# Editing a nanobody against a putative nucleotidyltransferase

Target, a putative nucleotidyltransferase: MQEKNRIYRARKALDNIVNRLEQDYDPEQIILFGSYAYGNPTEESDLDLLIVKDTAEPVLARWTRVRKLVSDLRKGIAFSPVIITPSELKNRLEKRDPFFEEIIRRGKKLYVRQGIKPA

Starting nanobody (VHH): QLQLVESGGGLVQPGGSLRLSCEASGFTLSNNHMGWYRQAPGKQRELVAFIFKDGYIIYADSVKGRFTISRDNAKNTVYLQMNSLRPEDTAIYYCAALLFRGPLLEYYWGKGTPVTVSS

This is the structural model for those sequences.
């Protein structure tokens, strides 16, 4: 029964992950969604991040790069990034994708690069 | 093989009720985001109700208070209870699953079940 300790560690890991991504990945936005943002997280819950990054890399390469950048910071907490370009996000919102609409509406913006208009 | 099979559609008078079912096979429904969409002739497919894997639910404004989405993990089935039906609810109703694991984010669709509301 260490649910509160795991949740505390997950939130601290989150802070460290966001700082590392800001420094070493330079995304346009990082948005927290899922149970850590608007639910009741449990010890089985993932850290769900939407990372908006203008990149030419295919999805698998983005995913691999981000996970490697923060691998030492996760401390056994499940980390589930979604890495999307600004144009891909715009396309999803134009199509009324409820998953991305809800993330934009209810997600917690943890990082927004200075001078970038939030989506 | 991933499969979604809808049932429970039919012809009903205005003010009536129907319960749609969507049985999933090839994956565990409760660990995924699920939704109901509908498409009337000549119109784009639109969201009706969506349930996130953490249990958060959203509804289209046009159905709030009349429709209820729910799931039964033991039967691997998601439901849409439709009350106070109106002629404008006439459409083919589709079950959808949003499956994402790291690099892949994809909607899977059922074949649809027709609902006709007419006097």
């Amino acid at each position: 029964m260490q649910e509160k300790n795991r949740i505390y560690r997950a939130r601290k890991a989150l802070d460290n992950i966001v700082n590392r991504l800001e420094q070493d990945y330079d995304p346009e936005q990082i948005i927290l969604f899922g149970s850590y943002a608007y639910g009741n997280p449990t010890e089985e819950s993932d850290l769900d991040l939407l990372i908006v990054k203008d990149t030419a890399e295919p999805v698998l390469a983005r995913w691999t790069r981000v996970r490697k950048l923060v691998s030492d910071l996760r401390k056994g907490i499940a980390f589930s990034p979604v890495i999307i370009t600004p144009s891909e996000l715009k396309n999803r919102l134009e199509k009324r994708d409820p998953f991305f609409e809800e993330i934009i509406r209810r997600g917690k913006k943890l990082y927004v690069r200075q001078g970038i208009k939030p989506a | 093989q991933l499969q979604l099979v809808e049932s429970g559609g039919g012809l009903v008078q205005p003010g009536g009720s129907l319960r749609l079912s969507c049985e999933a096979s090839g994956f565990t429904l409760s660990n995924n985001h699920m939704g109901w969409y509908r498409q009337a002739p000549g119109k784009q497919r639109e969201l009706v109700a969506f349930i996130f894997k953490d249990g958060y639910i959203i509804y289209a404004d046009s159905v709030k208070g009349r429709f209820t989405i729910s799931r039964d993990n033991a039967k691997n089935t998601v439901y849409l209870q439709m009350n106070s039906l109106r002629p404008e609810d006439t459409a083919i109703y589709y079950c959808a699953a949003l499956l994402f694991r790291g690099p892949l984010l994809e909607y899977y669709w059922g074949k649809g079940t027709p609902v006709t509301v007419s006097s």

The site centered on a hydrophobic helical stretch of the target, Pro98 to Phe100, flanked by acidic Asp97 and Glu102. Binder Leu47 and Phe50 covered target Pro98, while binder His33, Phe52, Leu98 and Phe100 surrounded target Phe99. The binder's CDR3 loop also reached a second target patch formed by Val59, Leu60 and Trp63.

Residues are numbered sequentially along each chain, not by an antibody scheme. All structures were modeled, and every binding effect is a prediction rather than a measurement. Each round edited the best design so far, called the template.

## Round 1: F50N+Y107F

F50N+Y107F was predicted to disfavor complex formation. Binder Phe50 in CDR2 had rested on target Pro98, and binder Tyr107 in CDR3 had hydrogen-bonded to target Asp97. The variant could not be placed reliably, but losing the first residue's ring or the second's hydroxyl could explain the decline.

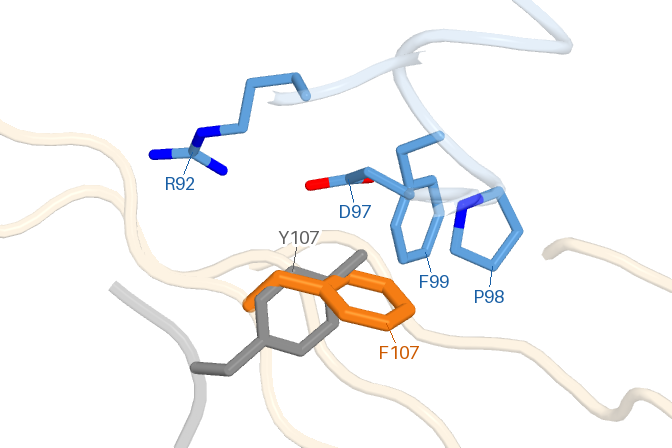
Y107F near target Asp97 and Pro98, with the old side chain gray, the new one orange and target residues blue. Dashes in these pictures mark polar contacts in a single prediction; only those that persist from model to model count as bonds in the text.

## Round 2: I58W+F100Y+P103Y

Carrying I58W+F100Y+P103Y, the binder was expected to bind less readily. Its Ile58 had only grazed the target, its Phe100 had met target Val82 and Phe99, and its Pro103 had occupied the second patch. All three side chains grew, so crowding was plausible, although no dependable model showed it.

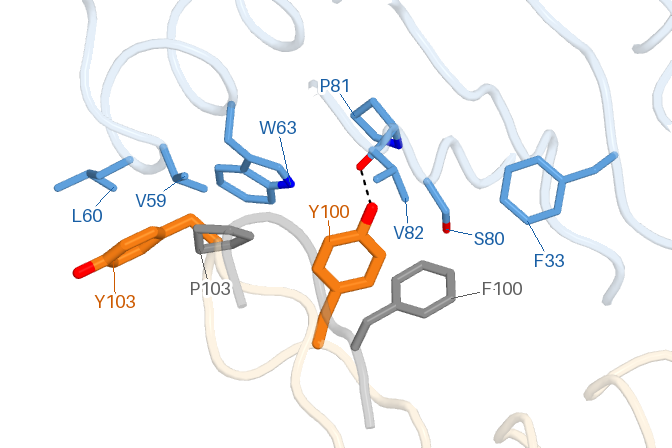
P103Y and F100Y near target Val59, Leu60, Trp63 and Val82.

## Round 3: H33F+F52H+F100M

H33F+F52H+F100M was a probable wash for predicted binding, and the template was retained. Binder Phe33 kept the contact with target Phe99. Binder His52 left target Phe99 and Glu102 for Gly34, and binder Met100 merely brushed target Ser80 and Val82. New packing of binder Ile58 against target Glu102 may have helped offset these losses.

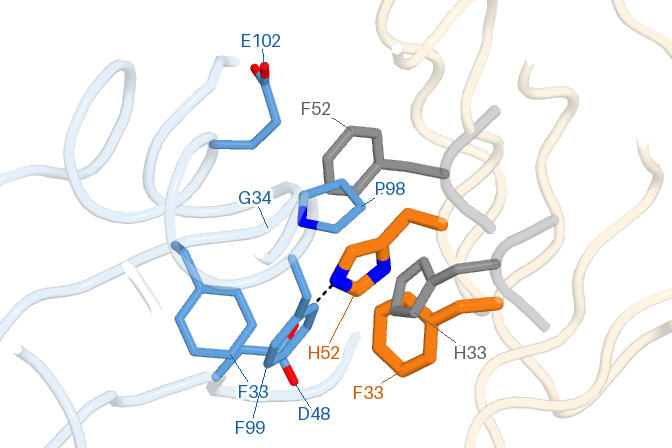
F52H and H33F near target Gly34, Phe99 and Glu102.

## Round 4: L98Y+P103I+Y107R

Swapped into the template, L98Y+P103I+Y107R severely impaired predicted binding. These CDR3 positions had engaged three parts of the target: Phe99, the second patch and Asp97, respectively. No credible complex emerged, leaving the responsible edit unidentified.

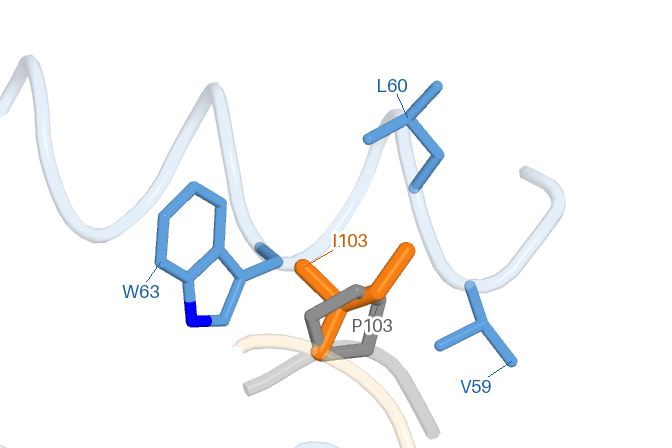
P103I beside target Val59, Leu60 and Trp63.

## Round 5: Y56H+L98N

Modeling suggested that, upon Y56H+L98N, the binder gained affinity, and this variant became the template. In CDR2, Tyr56 had lain against target Glu102 and Arg106 and hydrogen-bonded to Arg105. The smaller His56 instead hydrogen-bonded to target Glu102, a suitable acceptor for an imidazole ring.

Binder Asn98 stayed against target Phe99, while CDR3 packing shifted and the backbone of binder Leu105 gained a hydrogen bond to target Arg92. Either new bond may have contributed.

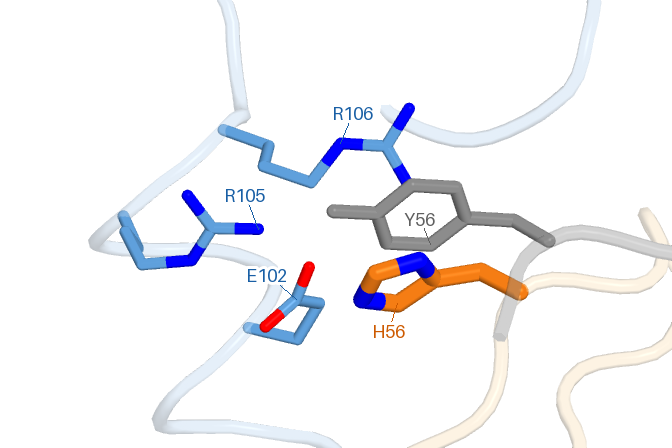
Y56H beside target Glu102, Arg105 and Arg106.

## Round 6: P103N+L104G

P103N+L104G was predicted to disfavor complex formation strongly. Binder Pro103 had covered target Leu60 and Trp63, whereas Asn103 reached only Val59. Binder position 104 made marginal contact before and after. Binder Phe100 also lost target Phe99 and Phe100. A more polar, flexible CDR3 probably fitted this hydrophobic surface poorly, despite new CDR2 contacts.

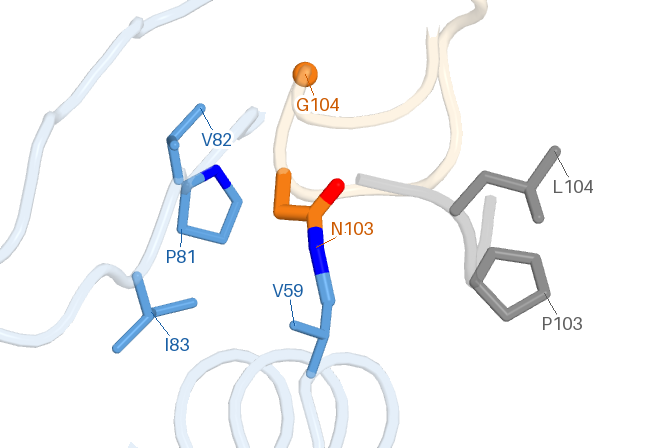
P103N and L104G near target Val59 and Val82, with the old binder superimposed on the new pose.

## Round 7: I58W+N98W+Y107R

With I58W+N98W+Y107R, the binder was expected to bind far less readily. Its Ile58 had skimmed target Pro98 and Glu102, its Asn98 had touched target Phe99, and its Tyr107 had bonded to target Asp97. Two tryptophans may have been too bulky, but the pose was too uncertain to tell.

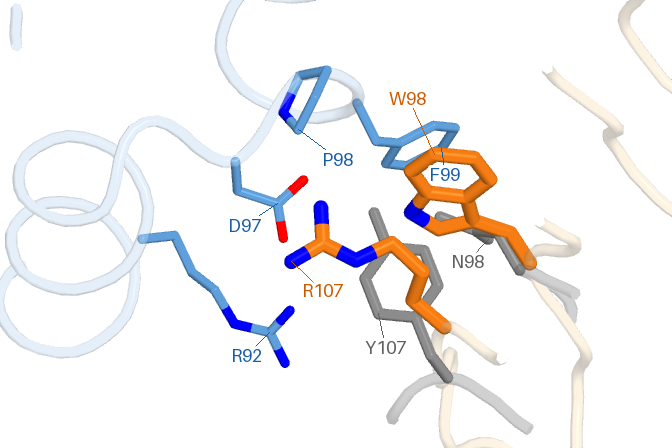
Y107R and N98W near target Arg92, Asp97 and Phe99.

## Round 8: I57P+N98L+L105M

I57P+N98L+L105M was a probable improvement in modeled binding and was carried forward. Binder Leu105 had touched target Val59 and bonded through its backbone to Arg92; the flexible, nonpolar Met105 lay against target Arg92 and Phe100. The restored binder Leu98 still met target Phe99, and binder position 57 remained without stable contact.

Binder Phe50, Phe100 and Pro103 picked up target Phe99, Val82 and Val59, respectively, although binder Phe100 lost target Phe100. Better hydrophobic packing was a plausible cause, with no single edit isolated.

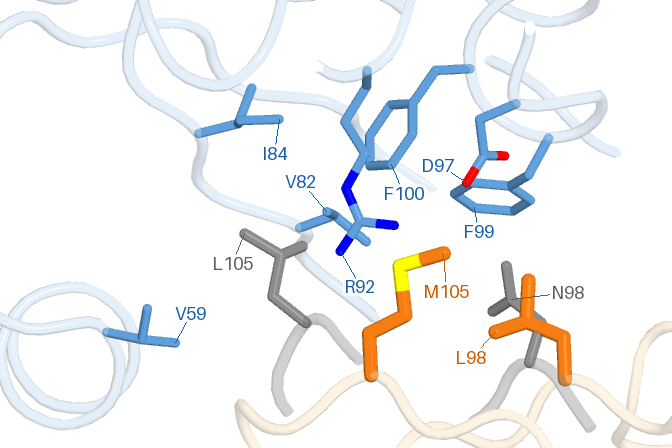
L105M and N98L near target Arg92, Phe99 and Phe100.

## Round 9: F52L+F100Y+M105G

Introduced into the template, F52L+F100Y+M105G sharply weakened computed binding. Binder Phe52 had contacted target Phe99, Glu102 and Ile103, and binder Phe100 had spanned target Val82 and Phe99. Glycine also removed the side chain lying on target Arg92 and Phe100. Lost nonpolar surface was a likely cost, though no reliable structure confirmed it.

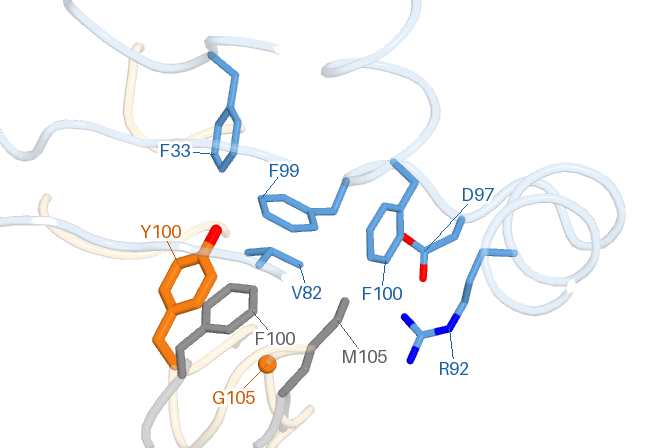
F100Y and M105G near target Val82, Arg92, Phe99 and Phe100.

## Round 10: D54L+L99I+F100I

Modeling indicated that the binder gained affinity upon D54L+L99I+F100I, which entered the template. In CDR2, Asp54 had touched target Gly34 and hydrogen-bonded to the Ser35 backbone. Leu54 instead packed against target Gly34, Ser35 and Tyr38. Binder Ile100 kept target Phe99 but not Val82, and binder position 99 had no lasting contact either way.

Covering the target's tyrosine may have outweighed losing both the hydrogen bond and a salt bridge from binder Lys53 to target Asp46, although the CDR3 edits could also have helped.

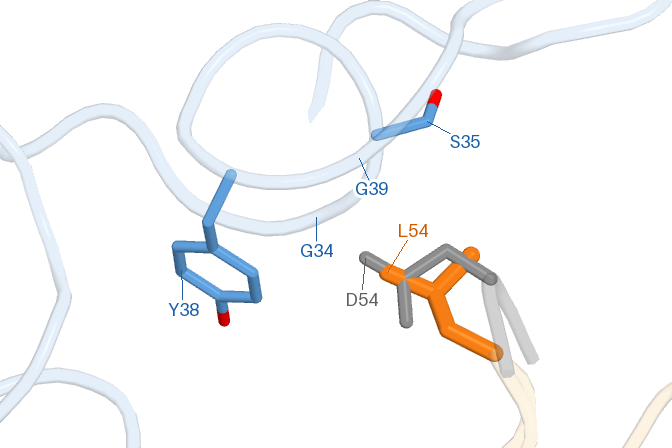
D54L beside target Gly34, Ser35 and Tyr38.

## Round 11: L98H+I100T+G102Y

L98H+I100T+G102Y was predicted to disfavor complex formation heavily. Binder Leu98 and Ile100 had both leaned on target Phe99, while binder Gly102 had scarcely reached target Trp63. No trustworthy pose resulted. Polarity at binder position 98 was an incomplete explanation, since asparagine had been tolerated there; the smaller Thr100 or bulky Tyr102 may have mattered.

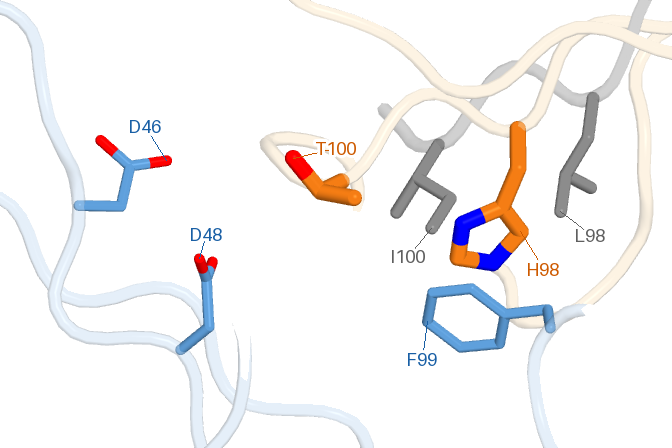
L98H and I100T near target Asp46, Asp48 and Phe99.

## Round 12: F52N+L54D+M105L

Bearing F52N+L54D+M105L, the binder was expected to bind less readily. Its Asn52 hydrogen-bonded to target Glu102 but lacked phenylalanine's contact with Pro98. Its Asp54 regained the bond to the target Ser35 backbone and gave up leucine's packing. Its Leu105, like methionine, met target Phe99 and Phe100. The added polar contacts apparently did not repay the lost CDR2 packing.

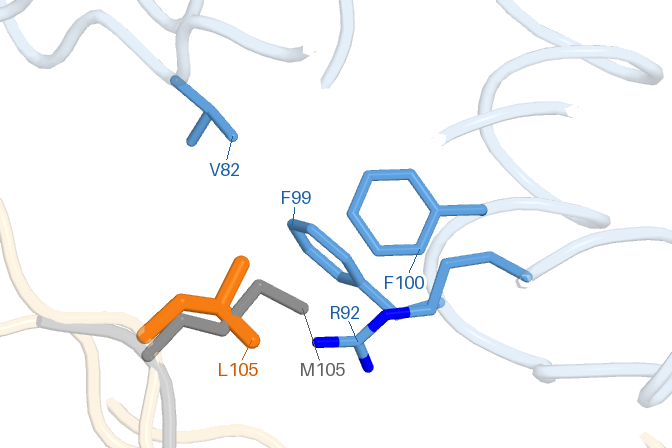
M105L near target Arg92, Phe99 and Phe100.

## Round 13: F52W+Y107L

F52W+Y107L was a probable major impairment of modeled binding. Binder Phe52 had fitted against target Pro98 and Glu102, where tryptophan may have been too large. Leucine could not replace the hydrogen bond from binder Tyr107 to target Asp97. Without a settled pose, both explanations remained tentative.

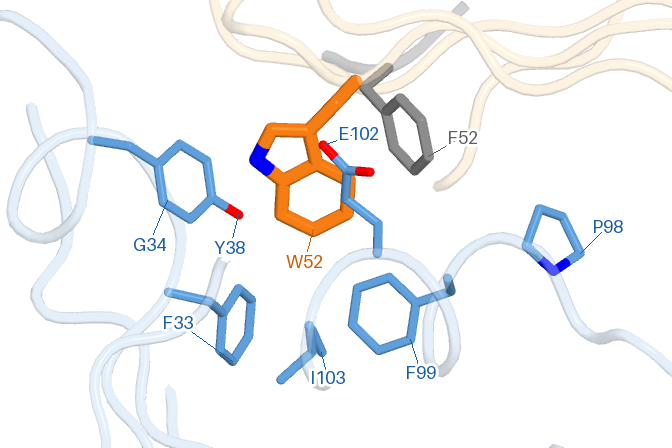
F52W near target Pro98, Phe99 and Glu102.

## Round 14: I58V+Y107R

Placed in the template, I58V+Y107R impaired predicted binding. Binder Arg107 replaced tyrosine's hydrogen bond and packing at target Asp97 with a salt bridge, but approached the similarly charged target Arg92. Binder position 58 moved from target Pro98 to Glu102, and binder Phe52 and Leu54 lost target Pro98 and Tyr38, respectively. Repulsion and rearranged packing may have outweighed the salt bridge.

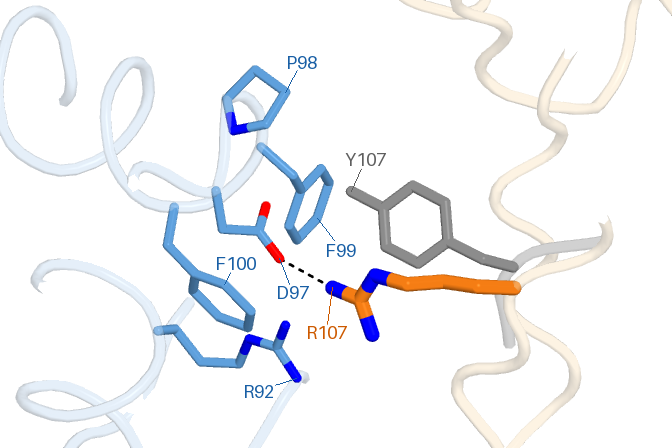
Y107R near target Arg92 and Asp97.

## Round 15: F52V+G102Y

Modeling suggested a large loss of affinity upon F52V+G102Y, and gave no convincing complex. Valine removed the binder ring that had met target Pro98 and Glu102. Tyrosine added bulk near target Trp63, where CDR3 may have needed glycine's flexibility. As in round 11, the effect of G102Y was not isolated.

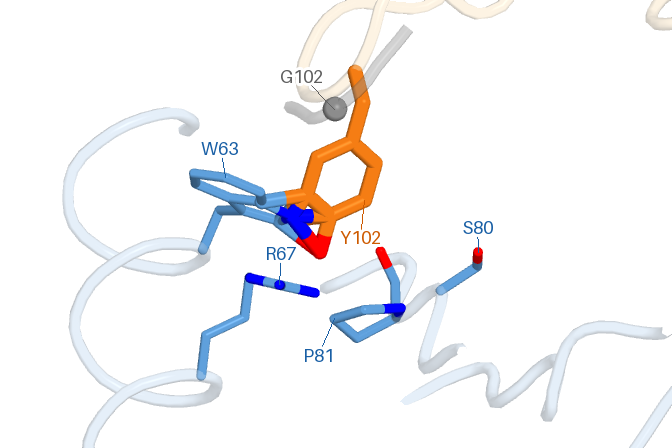
G102Y near target Trp63, Arg67 and Pro81.

## Round 16: F50Y+H56K+Y107E

F50Y+H56K+Y107E was predicted to disfavor complex formation. Binder Tyr50 preserved the contact with target Pro98. Binder His56 had hydrogen-bonded to target Glu102 and Arg106; Lys56 formed a salt bridge with Glu102 but sat near target Arg105 and Arg106. Binder Glu107 faced target Asp97 with a negative charge in place of a hydrogen bond. Repulsion at either position was a plausible cause.

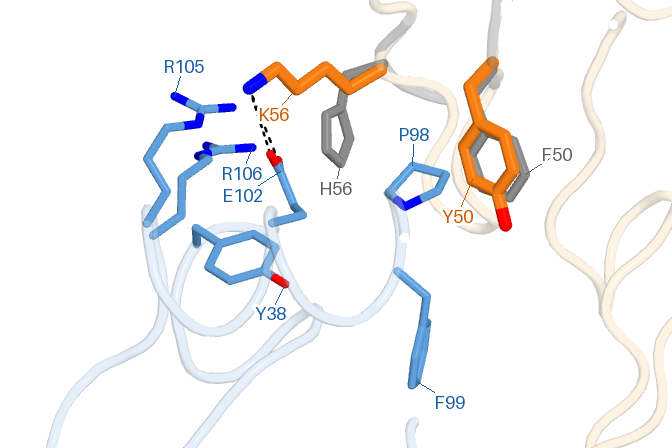
H56K and F50Y near target Pro98, Glu102, Arg105 and Arg106.

## Final design: D54L+Y56H+I57P+L99I+F100I+L105M

The best design came from round 10 and included the surviving edits of rounds 5 and 8. It was predicted to bind far better than the starting nanobody, with a confidently modeled interface.

Final nanobody: QLQLVESGGGLVQPGGSLRLSCEASGFTLSNNHMGWYRQAPGKQRELVAFIFKLGHPIYADSVKGRFTISRDNAKNTVYLQMNSLRPEDTAIYYCAALIIRGPLMEYYWGKGTPVTVSS

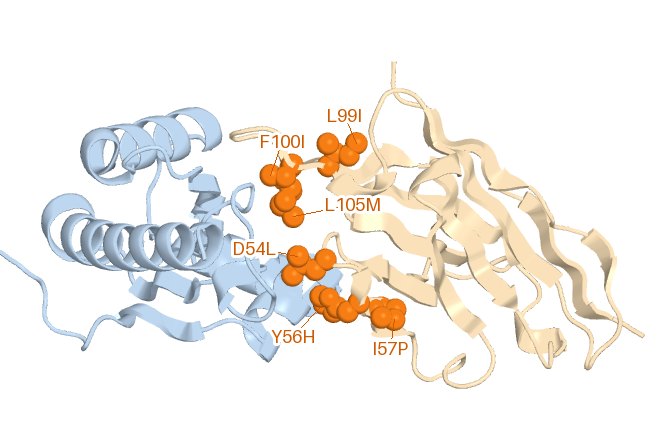
The final complex, with the target pale blue, the binder pale orange and side chains differing from the start as orange spheres.

## What the target wants from a binder

The predictions favored hydrophobic coverage of the central helix: binder Leu47, Phe50, Phe52 and Ile58 on target Pro98, and binder His33, Leu98, Ile100 and Met105 around target Phe99. They also favored nonpolar side chains on the outlying patches, with binder Leu54 against target Tyr38 and the compact binder Pro103 against target Val59, Leu60 and Trp63.

At the charged margins, the models preferred neutral hydrogen-bonding groups: binder His56 for target Glu102 and Arg106, and binder Tyr107 for target Asp97. Both target acids had arginine neighbors, so a positive side chain risked repulsion even when it formed a salt bridge.

Because edits always came in groups, individual preferences remained inferences. On that basis, the predictions favored avoiding charges at binder positions 56 and 107, keeping bulky aromatics out of positions 58, 98, 102 and 103, and not trading the packing at positions 50, 52, 54 and 103 for small polar side chains.